Biochemist: The target is a DUF5753 domain-containing protein from Nocardiopsis, possibly just one domain of it.

Target sequence: MRPADHIRIYESQFVPGLLQTEEYAREIISGGVETDLVTEQRIEARLQRQKRLDRDHDMRMWVILDEAAVRRPIGGKARGREIMRGQIRRLIEFCRDYDNITLQIIPFEVGAHAAEAGSFTLLRYSEFELADLLYLEQLTDGEIVDRRSVVEAYTKAMTRLSVAAATPDETLEMLEGMLEDLEKD

Starting antibody Fv, numbered sequentially along each chain: VH: QVQLEQSGAEVKKPGSSVKVSCKASGPYFLRYSISWVRQAPGQGLEWMGRIETRSGKTNYAQKFQGRVTFTADKSTATSYMELRSLKSEDTAVYYCARGEPNPYLGYMEVWGLGTTVTVSS VL: DIVMTQSPLSLPVIPGEPASISCRSSQSLVYSSGEILIDWYLQKPGQSPQLLIYLAEVRFSGVPDRFSGSGSGTDFTLTISRVEAEDVGVYYCLQRNYSGLSTFGGGTKLEIK

The predicted pose of the binder on its target:
């Protein structure tokens, strides 16, 4: 299966899988429960997909996160601070060092008007004739939508979110501030 | 406060080459693209191409394909534009500009002051 | 390569009056998902260009709300609702594409009468 050239993501609750650390991913996939072999294989598969970010300079990723997604203490009170410290550090690396990744955060003060539709992923393929695809992840399954009017609506939503969000540079400053707070004892 | 500092004016003979530098201030050089735009005396802006500073990937306008080379040096946060086989019509001010590599945000938001290149015999 | 044609070449205006600058592309710039990668720049006398509008209609940070952009397909317009003396200079449209190529229009010189 040919990978998408552009991956455009809005996430309201969680860091997208391609940007997750192992510790964050493990907590999301397992729900905090002890894992079996099948669950370990799912974690490994997710981590293997992340390696493409270093090798495929033609793949571009644009991620808009609600501030909630970077504030939620994945791992709860017991482990959340440690897990989020590592995850925030990784996001800062993506912002700073990856010209194929753009990250923006929607501050709480903006509200969630466009985000009320929930998280979504837009996929673009390089060929001129191919239509963009919309992926909507559900609790039990994902849905791929290719109907043009729906894809266009989500594309417009992505643009509106990007204008409302902190700029990429402001986002880096926000993340650096969050990391500083998490490193205080 | 990103600033783009360009090298000084140059006078060149036809048939020679020129290499213009563009040094970015600040620590985030690798996350951006650098575009090169020129402006001949009394003329409009002409887009020459761009480089992604981390990957080294370049895109050149067809007019310059084969004559221009962009490079980037991480250690000095500097991008270079080399234009070869100079002609009198290459006399222009050469600007560098910074933007997001992301094509949806790829507008050019920070510009250098320009480097005047004069090609005369 | 896409050709971007601007009109008029020169636009003298009276302060306080509206102004409209047109940009036409040789090919449609509307992608299958509806995005329009057209930006507008202003170059004031003796200065480097500065960004005004991106994505056909989005004002860049700090740009006064008297500037607006519109259009689709092959025809795009920059509108200044009330021209001020500081708006003099040459206006350029720029098209971008997802392949990383861009093309400027020829420019429109805005002058105060």
């Amino acid at each position: 299966m040919r990978p998408a050239d552009h991956i455009r993501i809005y996430e309201s609750q969680f860091v997208p899988g391609l940007l997750q650390t192992e510790e964050y991913a493990r907590e999301i996939i397992s729900g905090g429960v002890e894992t079996d072999l099948v669950t370990e294989q799912r974690i490994e598969a997710r981590l293997q997909r992340q390696k493409r970010l270093d090798r495929d300079h033609d793949m571009r990723m644009w991620v808009i996160l609600d501030e909630a997604a970077v504030r939620r203490p994945i791992g709860g009170k017991a482990r959340g601070r440690e897990i989020m410290r590592g995850q925030i550090r990784r996001l800062i690396e993506f912002c700073r060092d990856y010209d194929n990744i753009t990250l923006q955060i929607i501050p709480f003060e903006v509200g969630a008007h466009a985000a009320e539709a929930g998280s979504f992923t837009l996929l673009r393929y390089s060929e001129f004739e191919l239509a963009d695809l919309l992926y909507l992840e559900q609790l039990t399954d994902g849905e791929i939508v290719d109907r043009r009017s729906v894809v266009e609506a989500y594309t417009k939503a992505m643009t509106r979110l990007s204008v409302a969000a902190a700029t990429p540079d402001e986002t880096l400053e926000m993340l650096e501030g969050m990391l500083e707070d998490l490193e205080k004892d | 406060q990103v600033q783009l500092e360009q090298s000084g004016a140059e006078v060149k003979k036809p048939g020679s080459s020129v290499k213009v530098s563009c040094k970015a201030s600040g620590p985030y050089f690798l996350r951006y693209s650098i575009s090169w735009v020129r402006q001949a005396p009394g003329q409009g802006l002409e887009w020459m191409g761009r480089i992604e500073t981390r990957s080294g990937k370049t895109n050149y306008a067809q007019k310059f394909q084969g004559r221009v080379t962009f490079t980037a040096d991480k250690s000095t946060a500097t991008s270079y534009m080399e234009l070869r086989s100079l002609k009198s019509e290459d006399t222009a001010v050469y600007y560098c500009a910074r933007g997001e590599p992301n094509p949806y945000l790829g507008y050019m938001e920070v510009w250098g002051l320009g480097t005047t290149v004069t090609v005369s015999s | 390569d896409i050709v971007m044609t601007q009109s008029p070449l020169s636009l003298p205006v009276i302060p306080g009056e509206p102004a409209s600058i047109s940009c036409r592309s040789s090919q449609s710039l509307v992608y299958s998902s509806g995005e329009i990668l057209i930006d507008w720049y202003l170059q004031k006398p003796g200065q480097s260009p500065q960004l005004l509008i991106y994505l056909a209609e989005v004002r860049f940070s700090g740009v006064p709300d008297r500037f607006s952009g519109s259009g689709s397909g092959t025809d795009f317009t920059l509108t200044i609702s009330r021209v001020e003396a500081e708006d003099v200079g040459v206006y350029y449209c720029l098209q971008r594409n997802y392949s990383g190529l861009s093309t400027f229009g020829g420019g429109t010189k805005l002058e105060i009468k």

Structural biologist: Every structure and outcome here comes from computational prediction, and none has been tested experimentally.

Biochemist: What does the replacement VL L55P do?

Structural biologist: The mutant ranks level with the starting design, which remains our template, the best design so far. VL L55, in CDR-L2, only grazes target T159, and proline makes no consistent contact. The leucine seems to contribute little, so there is little to lose.

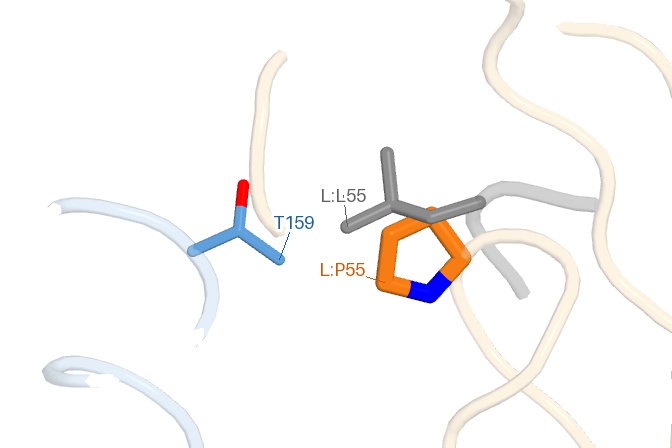
VL L55P is shown near target T159, with the old side chain gray, the new one orange and target residues blue. Dashes in these pictures mark polar contacts in a single prediction; the description keeps to bonds found in a majority of the models.

Biochemist: What about reversing a charge with VH E109R?

Structural biologist: There is no appreciable predicted change, and the template stays. VH E109, in CDR-H3, lies near target D169, putting two negative charges together. Arginine removes that pairing but hardly reaches D169 and forms no salt bridge. Meanwhile, VH Y32 loses its hydrogen bond to the same aspartate, which may offset any relief.

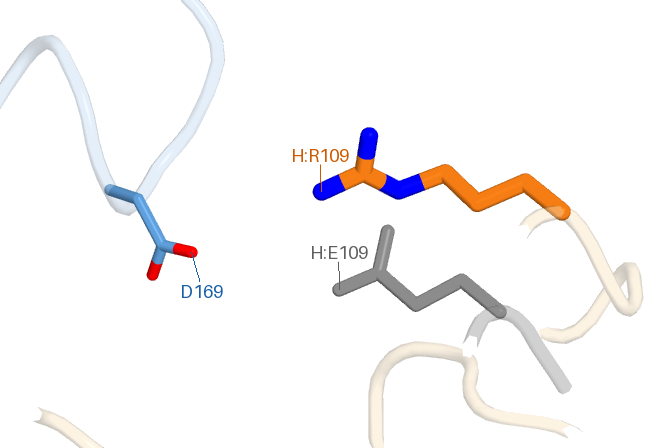
VH E109R is shown with target D169.

Biochemist: How does VH L105F fare?

Structural biologist: It underperforms badly in silico and is dropped. VH L105, in CDR-H3, rests against W62 on a target strand, a good hydrophobic match. With phenylalanine, the complex has no reliable predicted arrangement, so I cannot describe new contacts. Possibly the larger, rigid ring does not fit where the branched leucine does.

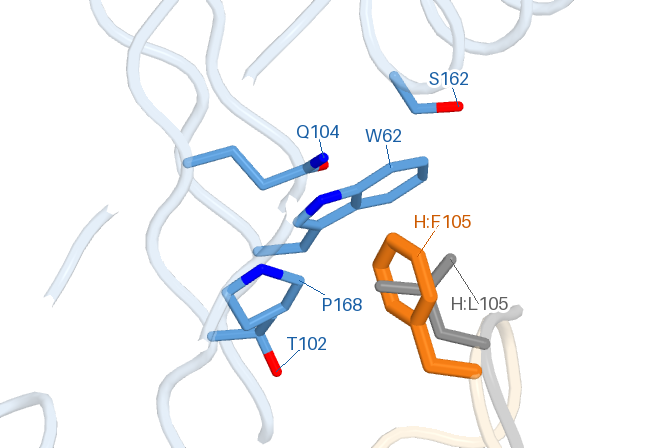
VH L105F is shown with target W62, T102, Q104, S162 and P168.

Biochemist: And removing a hydroxyl with VH Y28F?

Structural biologist: That is a tie, so tyrosine stays. VH Y28, in CDR-H1, lies against target R96 and L172 and hydrogen-bonds to target E176. Phenylalanine keeps both ring contacts and gives up the hydrogen bond, while VH R31 loses its salt bridge to target D169. Apparently the hydroxyl is dispensable.

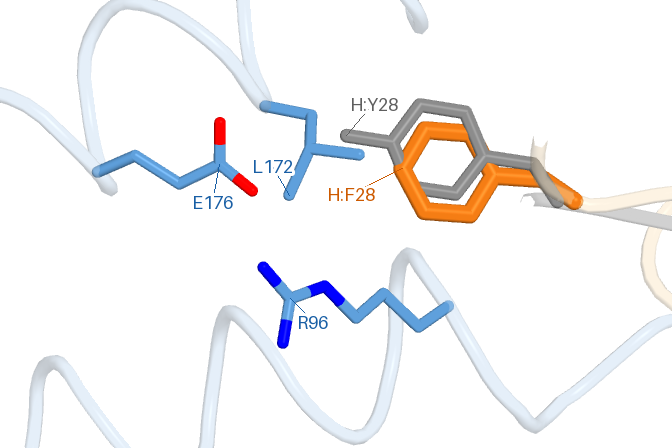
VH Y28F is shown with target R96, L172 and E176.

Biochemist: What happens with VH Y104L?

Structural biologist: It brings a large predicted loss, and the template is unchanged. VH Y104, in CDR-H3, nestles against target H6, R8 and W62 and hydrogen-bonds to target H6 and R124. The leucine mutant cannot be placed on the target with any certainty. Histidine, arginine and tryptophan all have flat groups that pair well with an aromatic ring, so I suspect hydrophobicity alone is insufficient here.

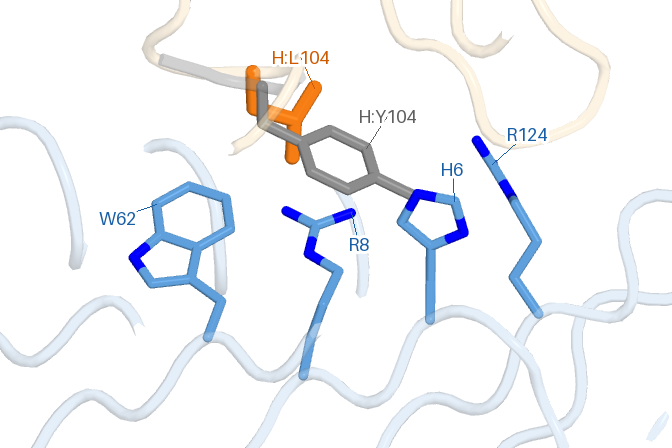
VH Y104L is shown with target H6, R8, W62 and R124.

Biochemist: And VH Y104W, at the same position?

Structural biologist: This mutant outperforms the template in silico and takes its place. Tryptophan leans on target R8 and W62 but makes neither of the tyrosine's hydrogen bonds. Its broader ring system may make better use of the arginine's charged face and the neighboring indole. That suggests aromatic surface matters more here than the hydroxyl.

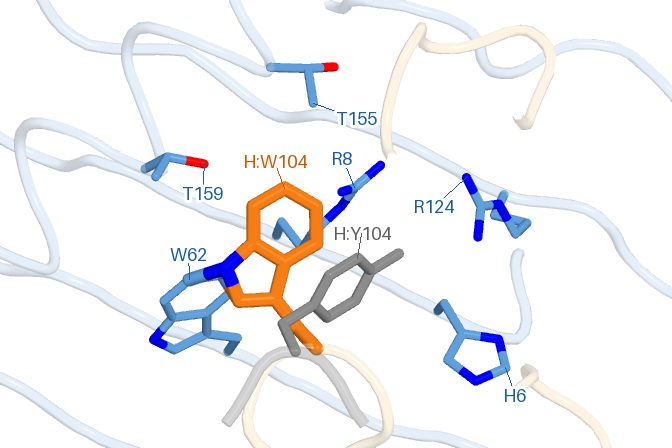
VH Y104W is shown with target H6, R8, W62, R124, T155 and T159.

Biochemist: With tryptophan carried forward, what does VH S55N do?

Structural biologist: It ranks lower, so serine is retained. In this template, VH S55 of CDR-H2 only brushes target H57 and D99, and asparagine keeps just the faint D99 contact. Farther away, VL S32 loses a backbone hydrogen bond to target R148. These small differences do not clearly explain the result.

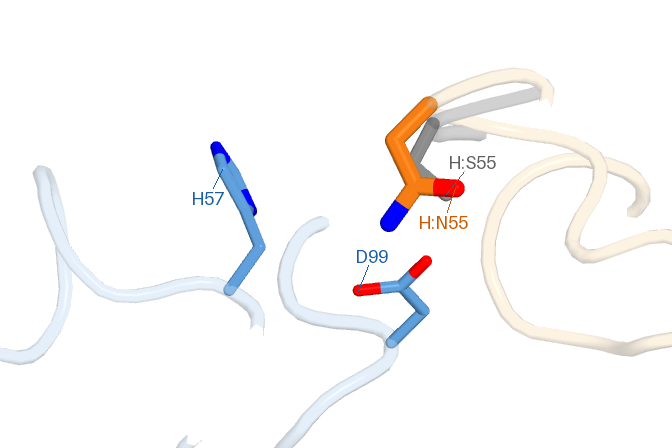
VH S55N is shown with target H57 and D99.

Biochemist: What comes of shortening a side chain with VL E35D?

Structural biologist: A predicted gain, and this mutant becomes the template. VL E35, in CDR-L1, forms salt bridges with target R8 and R124 and touches target T155, while lying near the like-charged target D132. Aspartate keeps only the R8 bridge and is still close to D132. Nearby, VL S32 gains a hydrogen bond to target D132 and loses its bond to target R148, and VL Y98 loses one to target R124. Perhaps the shorter acid lets the loop settle more comfortably, though the contacts alone would not foretell a gain.

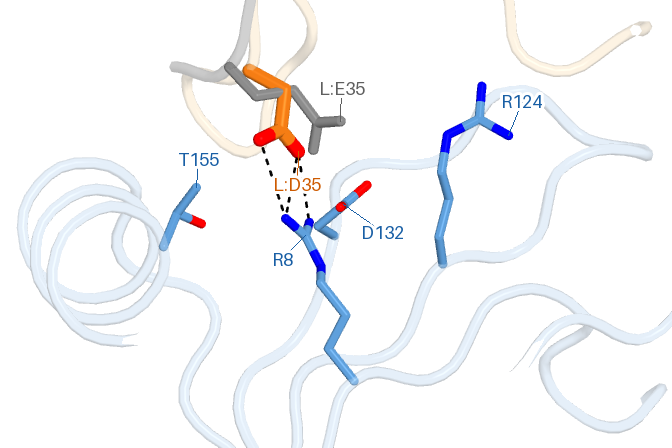
VL E35D is shown with target R8, R124, D132 and T155.

Biochemist: On that template, how does VH R54G compare?

Structural biologist: The two rank about equally, and we keep arginine. VH R54, in CDR-H2, hydrogen-bonds to the backbone of target R96 and D97, forms a salt bridge with D97 and lies against D97 and D99. Glycine retains only a glancing contact with D99. However, neighboring VH S55 picks up hydrogen bonds to target D99, which may compensate. An arginine can look busy without being essential.

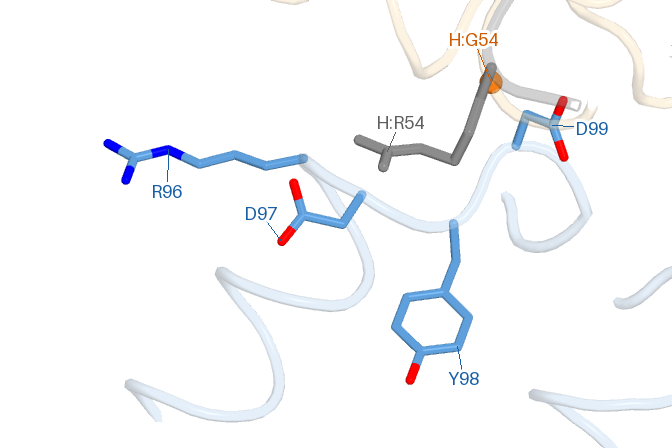
VH R54G is shown with target R96, D97, Y98 and D99.

Biochemist: What about VL Y98N?

Structural biologist: It ranks far lower and is discarded. VL Y98, in CDR-L3, lays its ring against target H6 and R124, whereas asparagine scarcely reaches either. The hydrogen bond from VH E100 to target T102 also disappears, as does the salt bridge from VL E57 to target K156. The tyrosine has no hydrogen bond to the target in this template, so the loss probably reflects its missing ring surface.

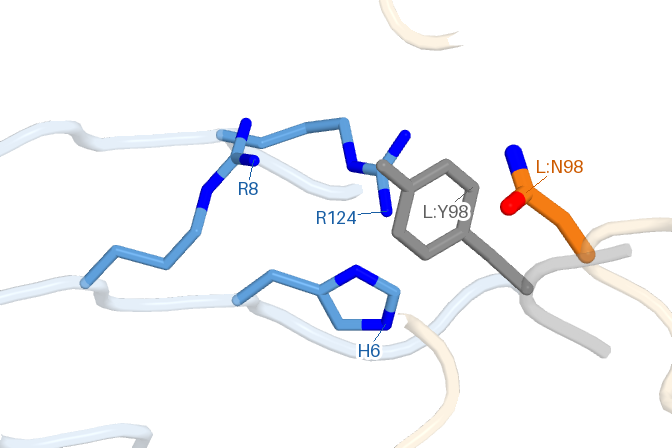
VL Y98N is shown with target H6, R8 and R124.

Biochemist: How does VH Y28F behave on the current template?

Structural biologist: It is neutral in silico again and is not adopted. Here the tyrosine touches only target L172, while phenylalanine touches both L172 and R96. VH R31 trades its salt bridge with target D169 for hydrogen bonds to the backbone of target Y98 and I101, and VH R54 loses its bridge to target D97. These polar contacts seem able to rearrange at little net cost.

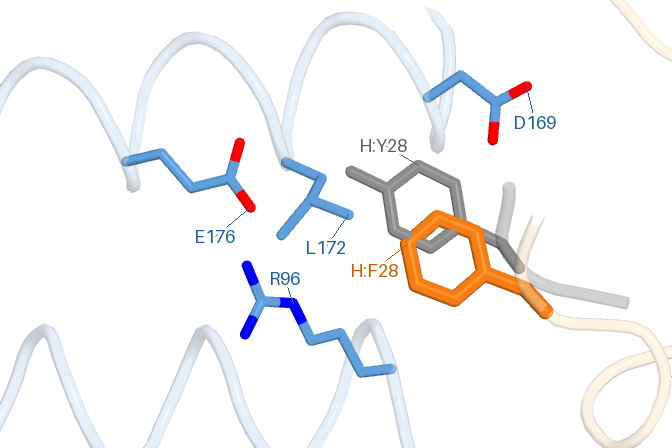
VH Y28F is shown with target R96, D169, L172 and E176.

Biochemist: What does VH E100A do?

Structural biologist: The predicted loss is large, so the template stands. VH E100, in CDR-H3, hydrogen-bonds to target T102. Alanine makes no lasting contact, and the antibody shifts on the target. VH Y28 slips off target L172 and VH R31 off target C95 and R96, while new contacts appear, including VH N102 against target W62. Alanine may be too small to support the loop, but this mutant alone cannot separate lost bulk from the lost hydrogen bond.

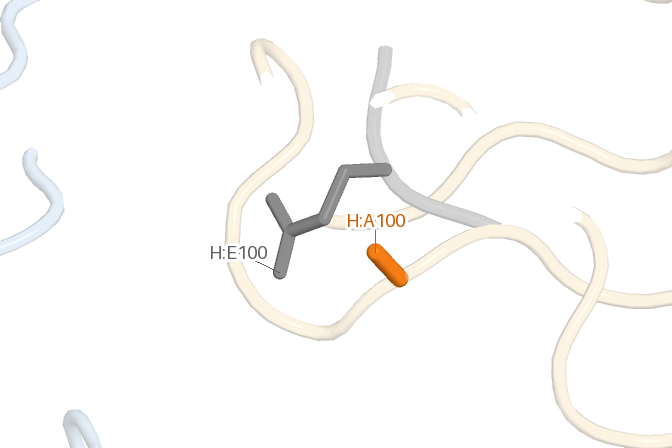
VH E100A is shown with the template laid onto the mutant's pose, and no target residue is close enough to be drawn.

Biochemist: And VH E100L?

Structural biologist: That mutant ranks higher and is the new template. Leucine only lightly touches target T102 and P168, so the glutamate's hydrogen bond is not required. VH Y28 exchanges its contact with target L172 for a hydrogen bond to target E173, and VH R31 no longer rests against target C95 and R96. Taken with alanine, this suggests the position needs bulk, perhaps to brace CDR-H3. An uncharged side chain may also suit a site near the acidic target D169.

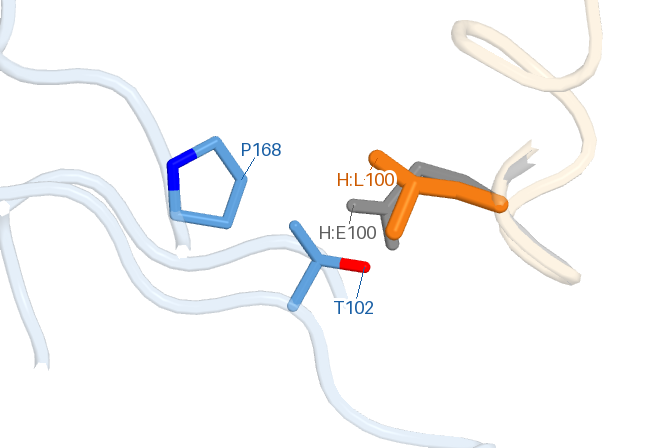
VH E100L is shown with target T102 and P168.

Biochemist: With leucine in place, what about VH T53N?

Structural biologist: The ranking is essentially unchanged, and threonine stays. Neither residue at this CDR-H2 position holds a contact with the target, which probably explains the tolerance. Elsewhere, VH Y28 regains target L172 and VL Y31 adds a backbone hydrogen bond to target R148, without evident benefit.

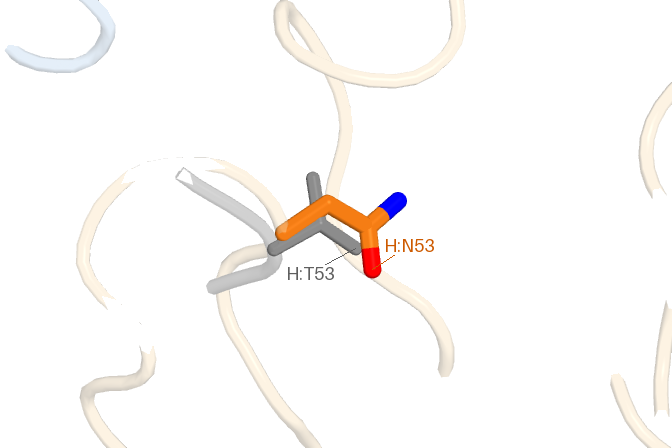
VH T53N is shown with no target residue close enough to be drawn.

Biochemist: How does VH R54K fare?

Structural biologist: It performs on a par with the template, which we keep. Lysine still lies against target D97 and D99, but lacks the arginine's salt bridge and its hydrogen bonds to the target backbone. The same two distant contacts appear as with VH T53N. Together with glycine, this suggests the arginine's polar bonds are expendable.

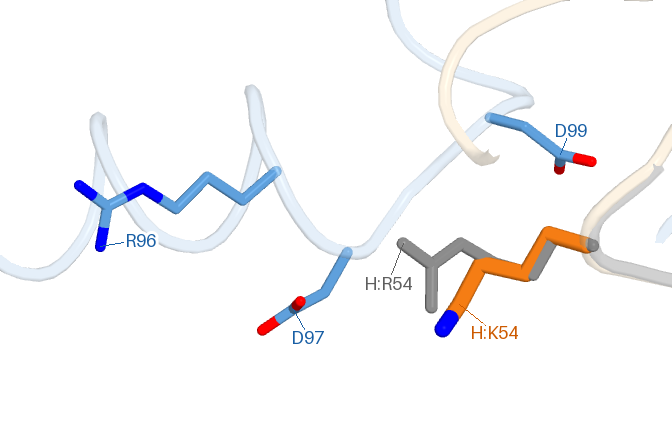
VH R54K is shown with target R96, D97 and D99.

Biochemist: And VH W104R?

Structural biologist: It underperforms the template by a wide margin and is rejected. The tryptophan sits against target H6, R8 and W62, while the arginine mutant yields no trustworthy placement. A positive charge beside target R8 could be repelled, and the aromatic ring is gone. Leucine also fares badly here, so the missing ring is the likeliest common cause.

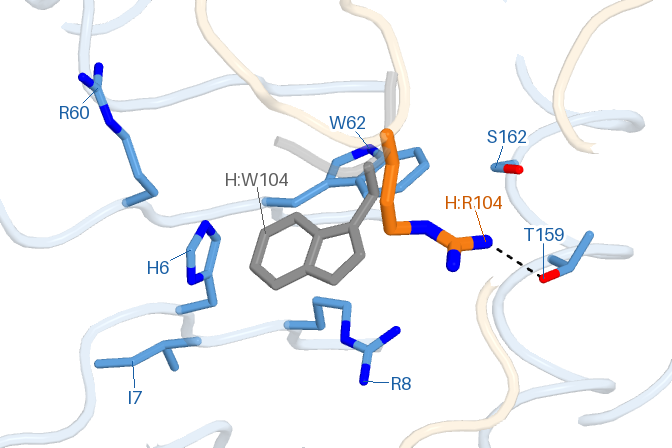
VH W104R is shown with target H6, I7, R8, R60, W62, T159 and S162.

Biochemist: Which design is best overall?

Structural biologist: The one carrying VH Y104W, VL E35D and VH E100L. It ranks far higher than the starting design, and its interface is predicted with confidence.

Its sequence is: VH: QVQLEQSGAEVKKPGSSVKVSCKASGPYFLRYSISWVRQAPGQGLEWMGRIETRSGKTNYAQKFQGRVTFTADKSTATSYMELRSLKSEDTAVYYCARGLPNPWLGYMEVWGLGTTVTVSS VL: DIVMTQSPLSLPVIPGEPASISCRSSQSLVYSSGDILIDWYLQKPGQSPQLLIYLAEVRFSGVPDRFSGSGSGTDFTLTISRVEAEDVGVYYCLQRNYSGLSTFGGGTKLEIK

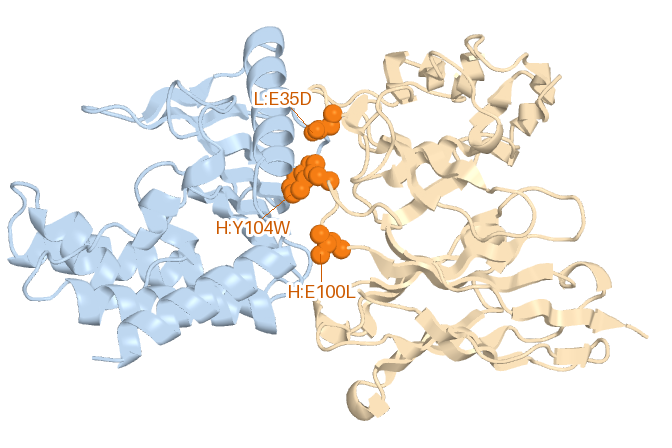
The whole final complex is shown with the target pale blue, the binder pale orange and the side chains that differ from the start as orange spheres.

Biochemist: So what does this target want from a binder?

Structural biologist: Above all, the predictions favor well-fitted side chains over the strand residues H6, R8, W62 and R124 of the target. That means an aromatic ring at VH 104, with tryptophan ahead of tyrosine, leucine at VH 105 against W62, and tyrosine at VL 98 against H6 and R124. They also favor a short acid at VL 35, paired with target R8, and a bulky, uncharged leucine at VH 100.

Polar contacts surround that core. VH R31 and Y32 engage target D169, VH E52 pairs with target R60, VH K57 with target D58, and VL E57 with target K156, although no mutant tests these directly. VH 28, 53, 54 and 109 and VL 55 tolerate the replacements tried, with no predicted gain.

The predictions weigh against leucine or arginine at VH 104, phenylalanine at VH 105, asparagine at VL 98, alanine at VH 100 and, less severely, asparagine at VH 55. On this surface, they appear to favor shape and aromatic contact over additional hydrogen bonds.